The starting design is a helical minibinder of 63 residues, with no reliably predicted resting place on its target, a zinc-ribbon domain containing protein from Pseudomonadota.

Target: MTSPDTQERRLKESQLARARALVGIDTTDPNACVPAGAVMADPASLAHNNTYGRLPRFYVDVAIVCRNCGEEEVWPAPRQKWWYEVKKGDINIRAVLCRACRAAQKLRKAEARAASEAGLAKKKQRRGG

Starting design: SEAEEELRKMFKKFMRAMDRGIGNAFDEFMRAFRKLIEENPEKRDELEKLMKKLHKEFDDDIQ

Modelled complex:
Amino acid sequence: MTSPDTQERRLKESQLARARALVGIDTTDPNACVPAGAVMADPASLAHNNTYGRLPRFYVDVAIVCRNCGEEEVWPAPRQKWWYEVKKGDINIRAVLCRACRAAQKLRKAEARAASEAGLAKKKQRRGG
Amino acid sequence: SEAEEELRKMFKKFMRAMDRGIGNAFDEFMRAFRKLIEENPEKRDELEKLMKKLHKEFDDDIQ
């Protein structure tokens, strides 16, 4: 029976292999064949992009190298669709951190915000509100 | 409430499905969400508020 850590590692390796097989596909090319497993883009949901360049017709898994730790990780096509179409991300901006480094960054921001809020509360108490 | 806990579970599964590259993850999640509202119509406002909160709590891949 395969442990959860082994299953997770095999999944990551499989995703990376798929992403590498799709390298070089121009998702904005009006004439490109849509590969099997691609996630279709919704043009209406991308209208927030004020660009003279072309917009993607679909998304494919992309291998990224984490800017912080150097680990290679897949940015899955469904996560790209979520980022650009639901979160309304700028089409010219893409993921640059692996999930672990992204999670660590979010934790640091949350801790910094909490410390800032505590400091403001102490100042209000000293001023005698 | 039981409906809010179910939505949280569904959302977590949805995020995992996206990480695994499952292309219809969003459509499947929205279908399940609509069914949850249909089964709990009196909680529609609560569930929609929780949905907005979950969107904000689950960060994008950038920033």

Every structure and binding outcome here is computed rather than measured.

Problem: The first mutant carries M30Q in helix 2 and Q63W at the tip of the binder's tail. Neither old residue has assignable contacts. Is it predicted to retain less affinity than the starting design?

Solution: No, it is predicted to hold far more, and it becomes the working design. Trp63 nestles against target Glu73, Val74, Trp75, Ala95, Cys98, Arg99 and Arg102, hydrogen-bonds to the backbone of target Leu97, and bonds through its own backbone to target Arg79. Gln30 finds no lasting partner, so the large indole ring is the likelier anchor, though neither replacement is tested alone.

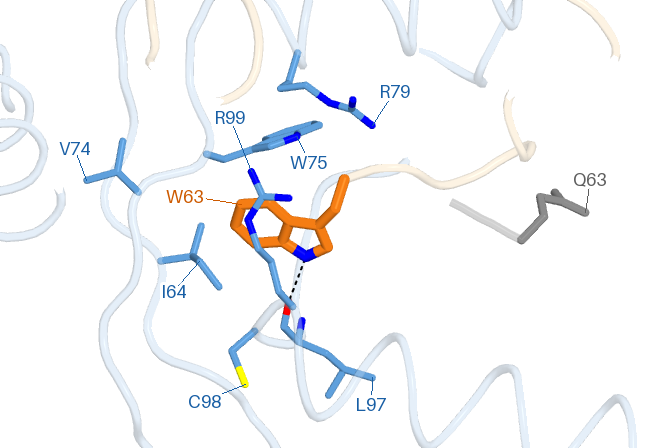
Q63W near target Trp75, Leu97 and Arg99, with the old binder overlaid on the new pose (old side chain gray, new orange, target blue). Each close-up shows one of several predicted models, with close polar atoms joined by dashes; a bond that most other predictions lack is treated as absent in the text.

Problem: Next come K35R in helix 2, K43E in a loop and H55D in helix 3. Both lysines lie off the interface, while His55 rests against target Trp82 and Val86 and makes a backbone hydrogen bond to target Lys87. How does predicted binding stack up against the working design?

Solution: Far behind, with no dependable placement. Aspartate may be a poor neighbor for that nonpolar patch, since shielding a charge from water is costly.

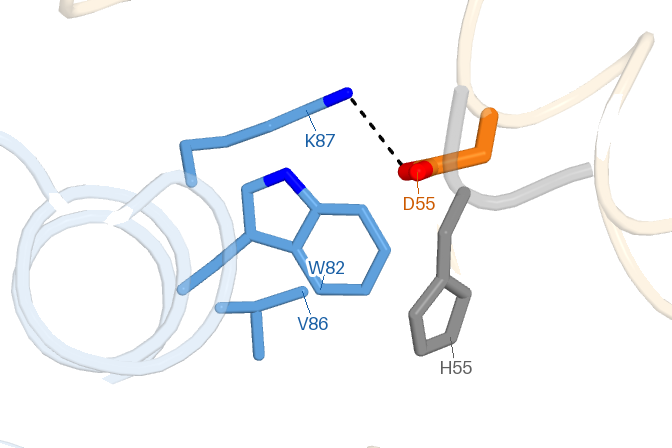
H55D beside target Trp82, Val86 and Lys87.

Problem: Consider M18S and D19W in helix 1, with K56F in helix 3. Met18 lies against target Pro78, Arg79 and Trp82, Asp19 forms salt bridges with target Arg79 and Arg99, and Lys56 grazes target Lys87. These replacements would impair recognition. True?

Solution: True, predicted recognition is severely impaired, and the binder's position becomes uncertain. Giving up nonpolar contact and charge pairing together is a plausible cause.

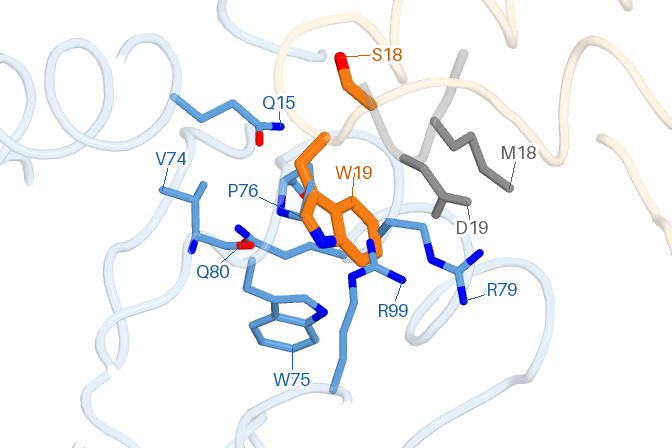
D19W and M18S, overlaid on the earlier pose, near target Gln15, Arg79 and Arg99.

Problem: F58H changes a helix 3 ring that leans on target Arg79 and Trp82. Does this mutant retain less predicted affinity than the working design?

Solution: No, it is expected to retain about the same, and Phe58 stays. His58 only brushes target Trp82, suggesting that close packing here contributes little.

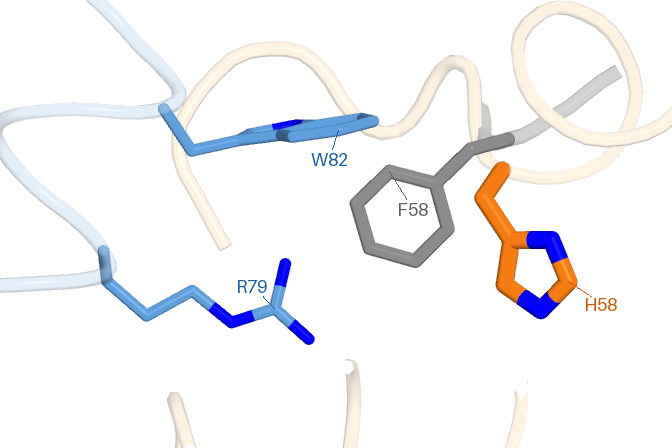
F58H beside target Arg79 and Trp82.

Problem: Take F11Y and D19A in helix 1, with I62V in the tail. Phe11 touches target Trp82, Asp19 pairs with the target arginines, and Ile62 fits among target Trp75, Trp83, Ile93, Arg94 and Ala95. How does modelled binding compare?

Solution: It falls behind the working design, and no clear pose emerges. Alanine cannot form salt bridges, and valine may underfill the isoleucine's site, but their effects cannot be separated from the tyrosine's.

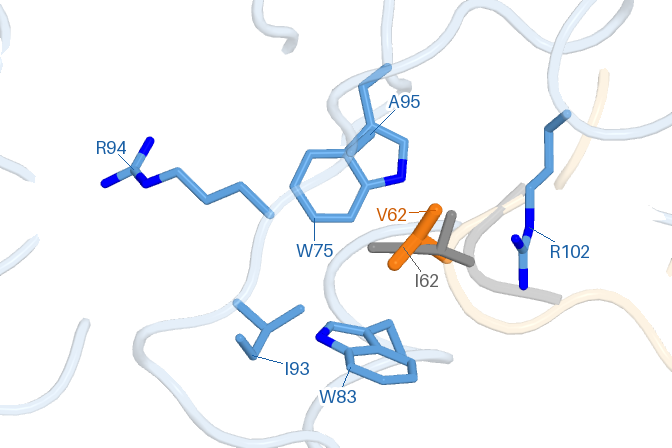
I62V among target Trp75, Trp83, Ile93 and Ala95.

Problem: This mutant joins I22D in a loop to F26T and K35R in helix 2. Ile22 skims target Pro78, Phe26 covers target Pro78, Lys81 and Trp82, and Lys35 has no regular partner. Recognition would suffer. True?

Solution: True, it is predicted to suffer greatly. Without a trustworthy pose, the contacts cannot tell us which replacement is responsible.

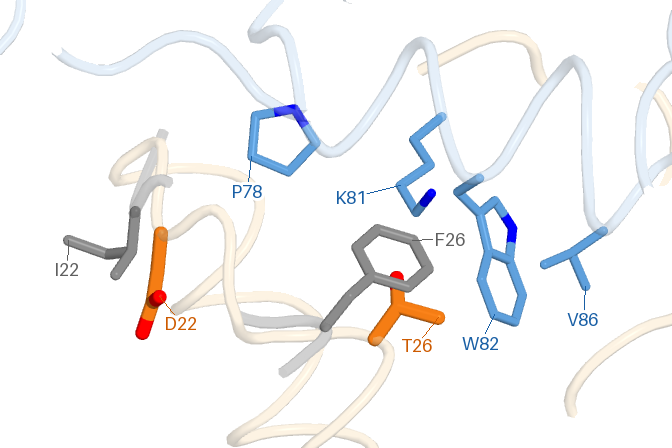
F26T and I22D near target Pro78, Lys81 and Trp82.

Problem: Now D19Y and R20T in helix 1 accompany W63F in the tail. Asp19 holds its salt bridges, Arg20 just reaches target Leu11 and Gln15, and Trp63 occupies the site by target Leu97. Is less affinity expected?

Solution: Yes, far less is predicted, and the binder finds no settled position. Phenylalanine is smaller than tryptophan and lacks its hydrogen-bonding ring nitrogen, which may loosen the tail. Losing Asp19's charge could add to the cost.

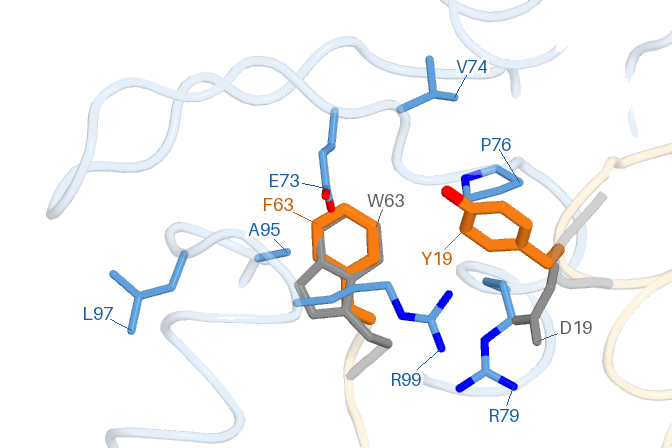
W63F and D19Y near target Arg79, Leu97 and Arg99.

Problem: F14Q, M15I and R20Q all fall in helix 1. Phe14 rests on target Trp82, Met15 makes no consistent contact, and Arg20 grazes target Leu11 and Gln15. Where does this mutant stand on predicted binding?

Solution: Far behind the working design, with its placement unresolved. The modest contacts at stake do not explain so large a drop.

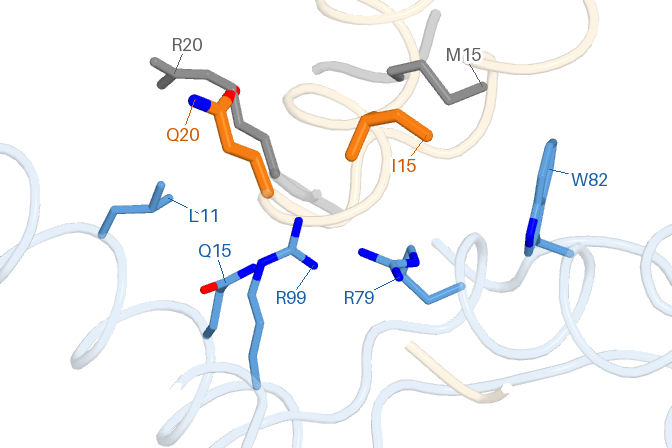
R20Q and M15I with target Leu11, Gln15 and Trp82.

Problem: Pair F26T in helix 2 with I62Y in the tail. Phe26 lies over target Pro78, Lys81 and Trp82, and Ile62 tucks against target Trp75 and Trp83. The pair would weaken recognition. True?

Solution: True, modelled recognition is weaker. Thr26 meets the target only lightly. Tyr62 keeps the isoleucine's partners, including a backbone hydrogen bond to target Trp75, and also reaches target Arg102. The ring may fit less comfortably despite its reach, though the contacts leave the cause open.

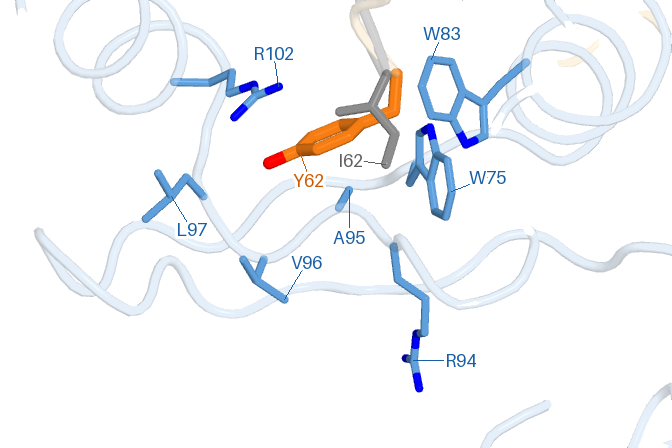
I62Y among target Trp75, Trp83 and Arg102.

Problem: R20K exchanges one positive residue for another in helix 1, where Arg20 lightly touches target Leu11 and Gln15. Does predicted affinity fall?

Solution: No, it is computed to stay about the same, and the working design keeps Arg20. Lys20 makes a backbone hydrogen bond to target Gln15, apparently worth little at this edge of the interface.

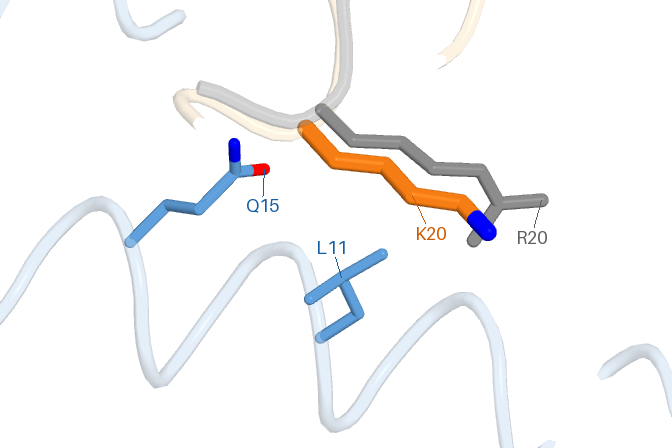
R20K beside target Leu11 and Gln15.

Problem: F14K in helix 1 and D60R in the tail both add positive charge. Phe14 contacts target Trp82, and Asp60 skims target Lys87. How does the mutant stack up on computed binding?

Solution: Far behind, without a convincing pose. Arg60 may be repelled by target Arg79 and Lys87, although Lys14 could also contribute.

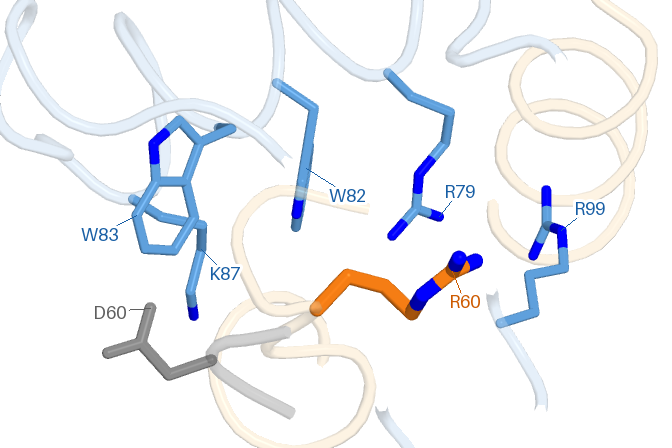
D60R, overlaid on the earlier pose, near target Arg79, Trp82 and Lys87.

Problem: M18F in helix 1 comes with D60E and I62F in the tail. Met18 meets target Pro78, Arg79 and Trp82, Asp60 brushes target Lys87, and Ile62 sits against target Trp75 and Trp83. Recognition would be impaired. True?

Solution: True, the predicted loss is large, and no definite arrangement remains. Every replacement adds bulk, so crowding is a reasonable guess.

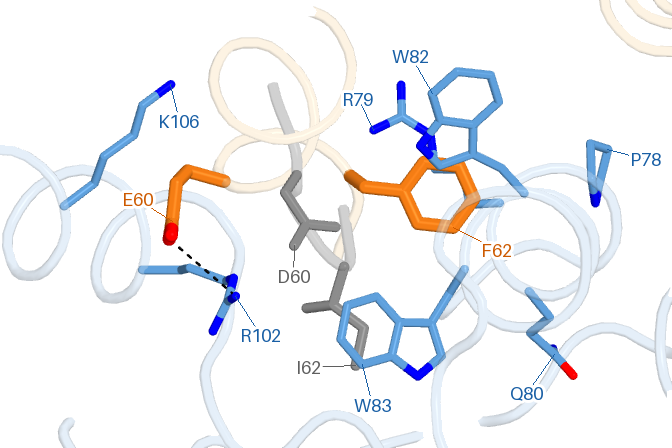
I62F and D60E near target Arg79, Trp83 and Arg102.

Problem: F14A, F26T and K56D alter helices 1, 2 and 3 respectively. Both phenylalanines touch target Trp82, Phe26 also meets target Pro78 and Lys81, and Lys56 grazes target Lys87. Is this mutant expected to retain less affinity?

Solution: No, it is predicted to hold far more, and all three replacements enter the working design. Thr26 hydrogen-bonds to the backbone of target Pro78 and rests against target Lys81 and Trp82, while Ala14 and Asp56 make no lasting contact. Elsewhere, Asp27 gains a salt bridge with target Lys81, Phe29 reaches target Trp82, and Gln30 meets target Val86. Smaller side chains may let helix 2 settle closer. Since F26T also appears in two losing mutants, its value may depend on its companions.

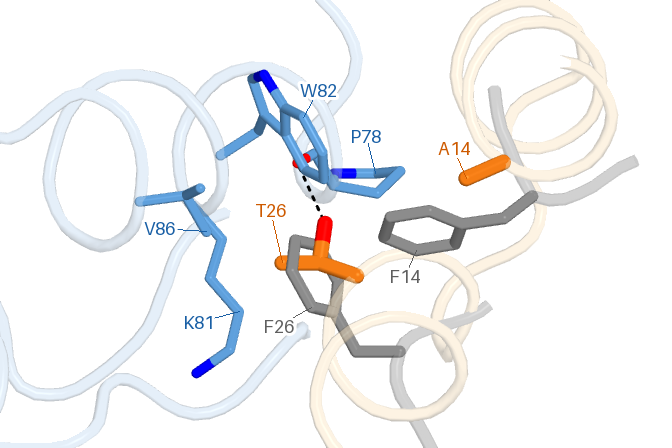
F26T and F14A near target Pro78, Lys81 and Trp82.

Problem: Try F29W in helix 2 with D60G in the tail. Phe29 leans on target Trp82, while Asp60 now hydrogen-bonds to that residue and forms a salt bridge with target Lys87. How does predicted binding compare?

Solution: It comes in behind the working design. Trp29 scarcely reaches target Trp82, Gly60 has no stable partner, and Asp59 loses its salt bridge with target Lys106. Glycine probably loosens the tail as well as removing its charge, though the larger ring may share the blame.

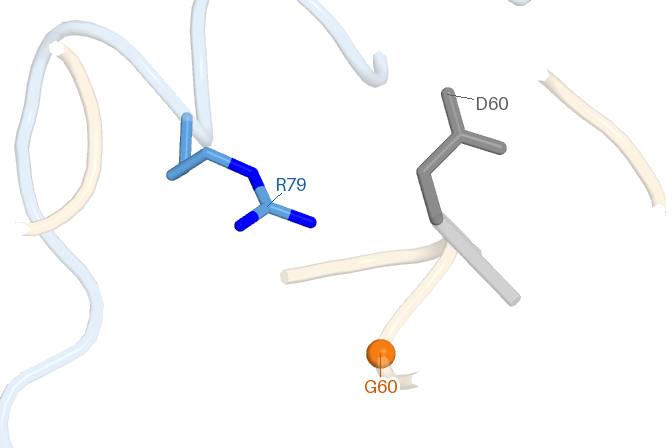
D60G near target Arg79, with the old binder overlaid on the new pose.

Problem: M18V puts a shorter, branched side chain in helix 1, where Met18 touches target Pro78, Arg79 and Trp82. This would impair recognition. True?

Solution: Not true; predicted recognition improves, and Val18 joins the working design. It stays against target Arg79 and Trp82, and Ala14 now reaches that tryptophan as His55 leaves it. However, Asp19 loses its bridge to target Arg99, Thr26 loses its hydrogen bond, and Asp27 approaches the like charges of target Asp42 and Glu85. Compact valine may fit more snugly, but these mixed changes do not fully explain the gain.

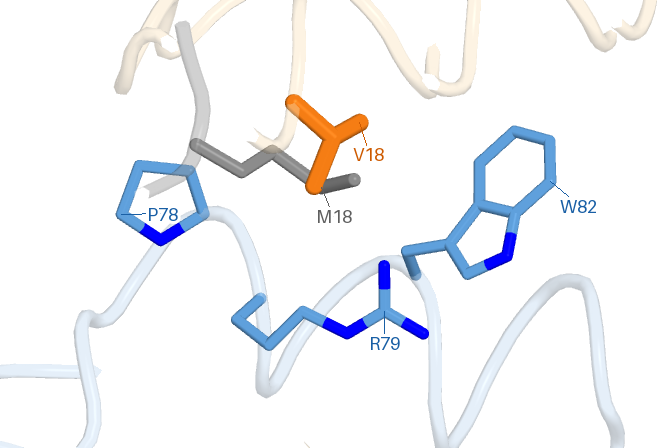
M18V beside target Pro78, Arg79 and Trp82.

Problem: Combine V18Y in helix 1, H55D in helix 3 and W63N in the tail. Val18 touches target Arg79 and Trp82, His55 meets target Val86 and Lys87, and Trp63 fills its site by target Leu97. Does less predicted affinity remain?

Solution: Yes, far less is expected, and the pose becomes uncertain. Asparagine cannot reproduce the indole's broad surface, a likely cost alongside added bulk at position 18 and charge at 55.

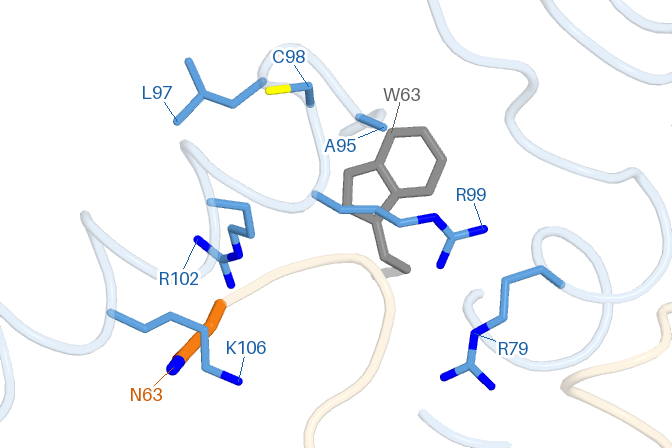
W63N, overlaid on the earlier pose, near target Leu97, Arg99 and Arg102.

The best design overall carries F14A, M18V, F26T, M30Q, K56D and Q63W. It has a confidently modelled interface and is predicted to bind far better than the starting design.

Final design: SEAEEELRKMFKKAMRAVDRGIGNATDEFQRAFRKLIEENPEKRDELEKLMKKLHDEFDDDIW

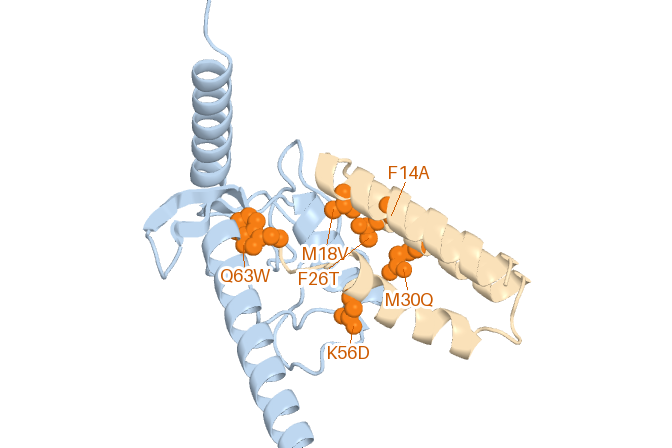
The final complex, with the target pale blue, the binder pale orange and side chains that differ from the start as orange spheres.

What does this target want from a binder? The predictions favor a tail with tryptophan at 63, for broad packing and a hydrogen bond, and isoleucine at 62, against target Trp75 and Trp83. They favor a close, mostly nonpolar surround for target Trp82, with compact side chains at binder positions 14, 18 and 26 alongside Phe11, Met15 and Phe29, while Gln30 and His55 cover target Val86. They also favor aspartates at binder positions 19, 27, 59, 60 and 61, facing target Arg79, Lys81, Arg102 and Lys106.

The cautions are less certain, because they come from combined replacements. In the binder, the predictions argue against shrinking Trp63, resizing Ile62, replacing Asp19 or Asp60, putting an aromatic ring at 18, or placing aspartate at 55.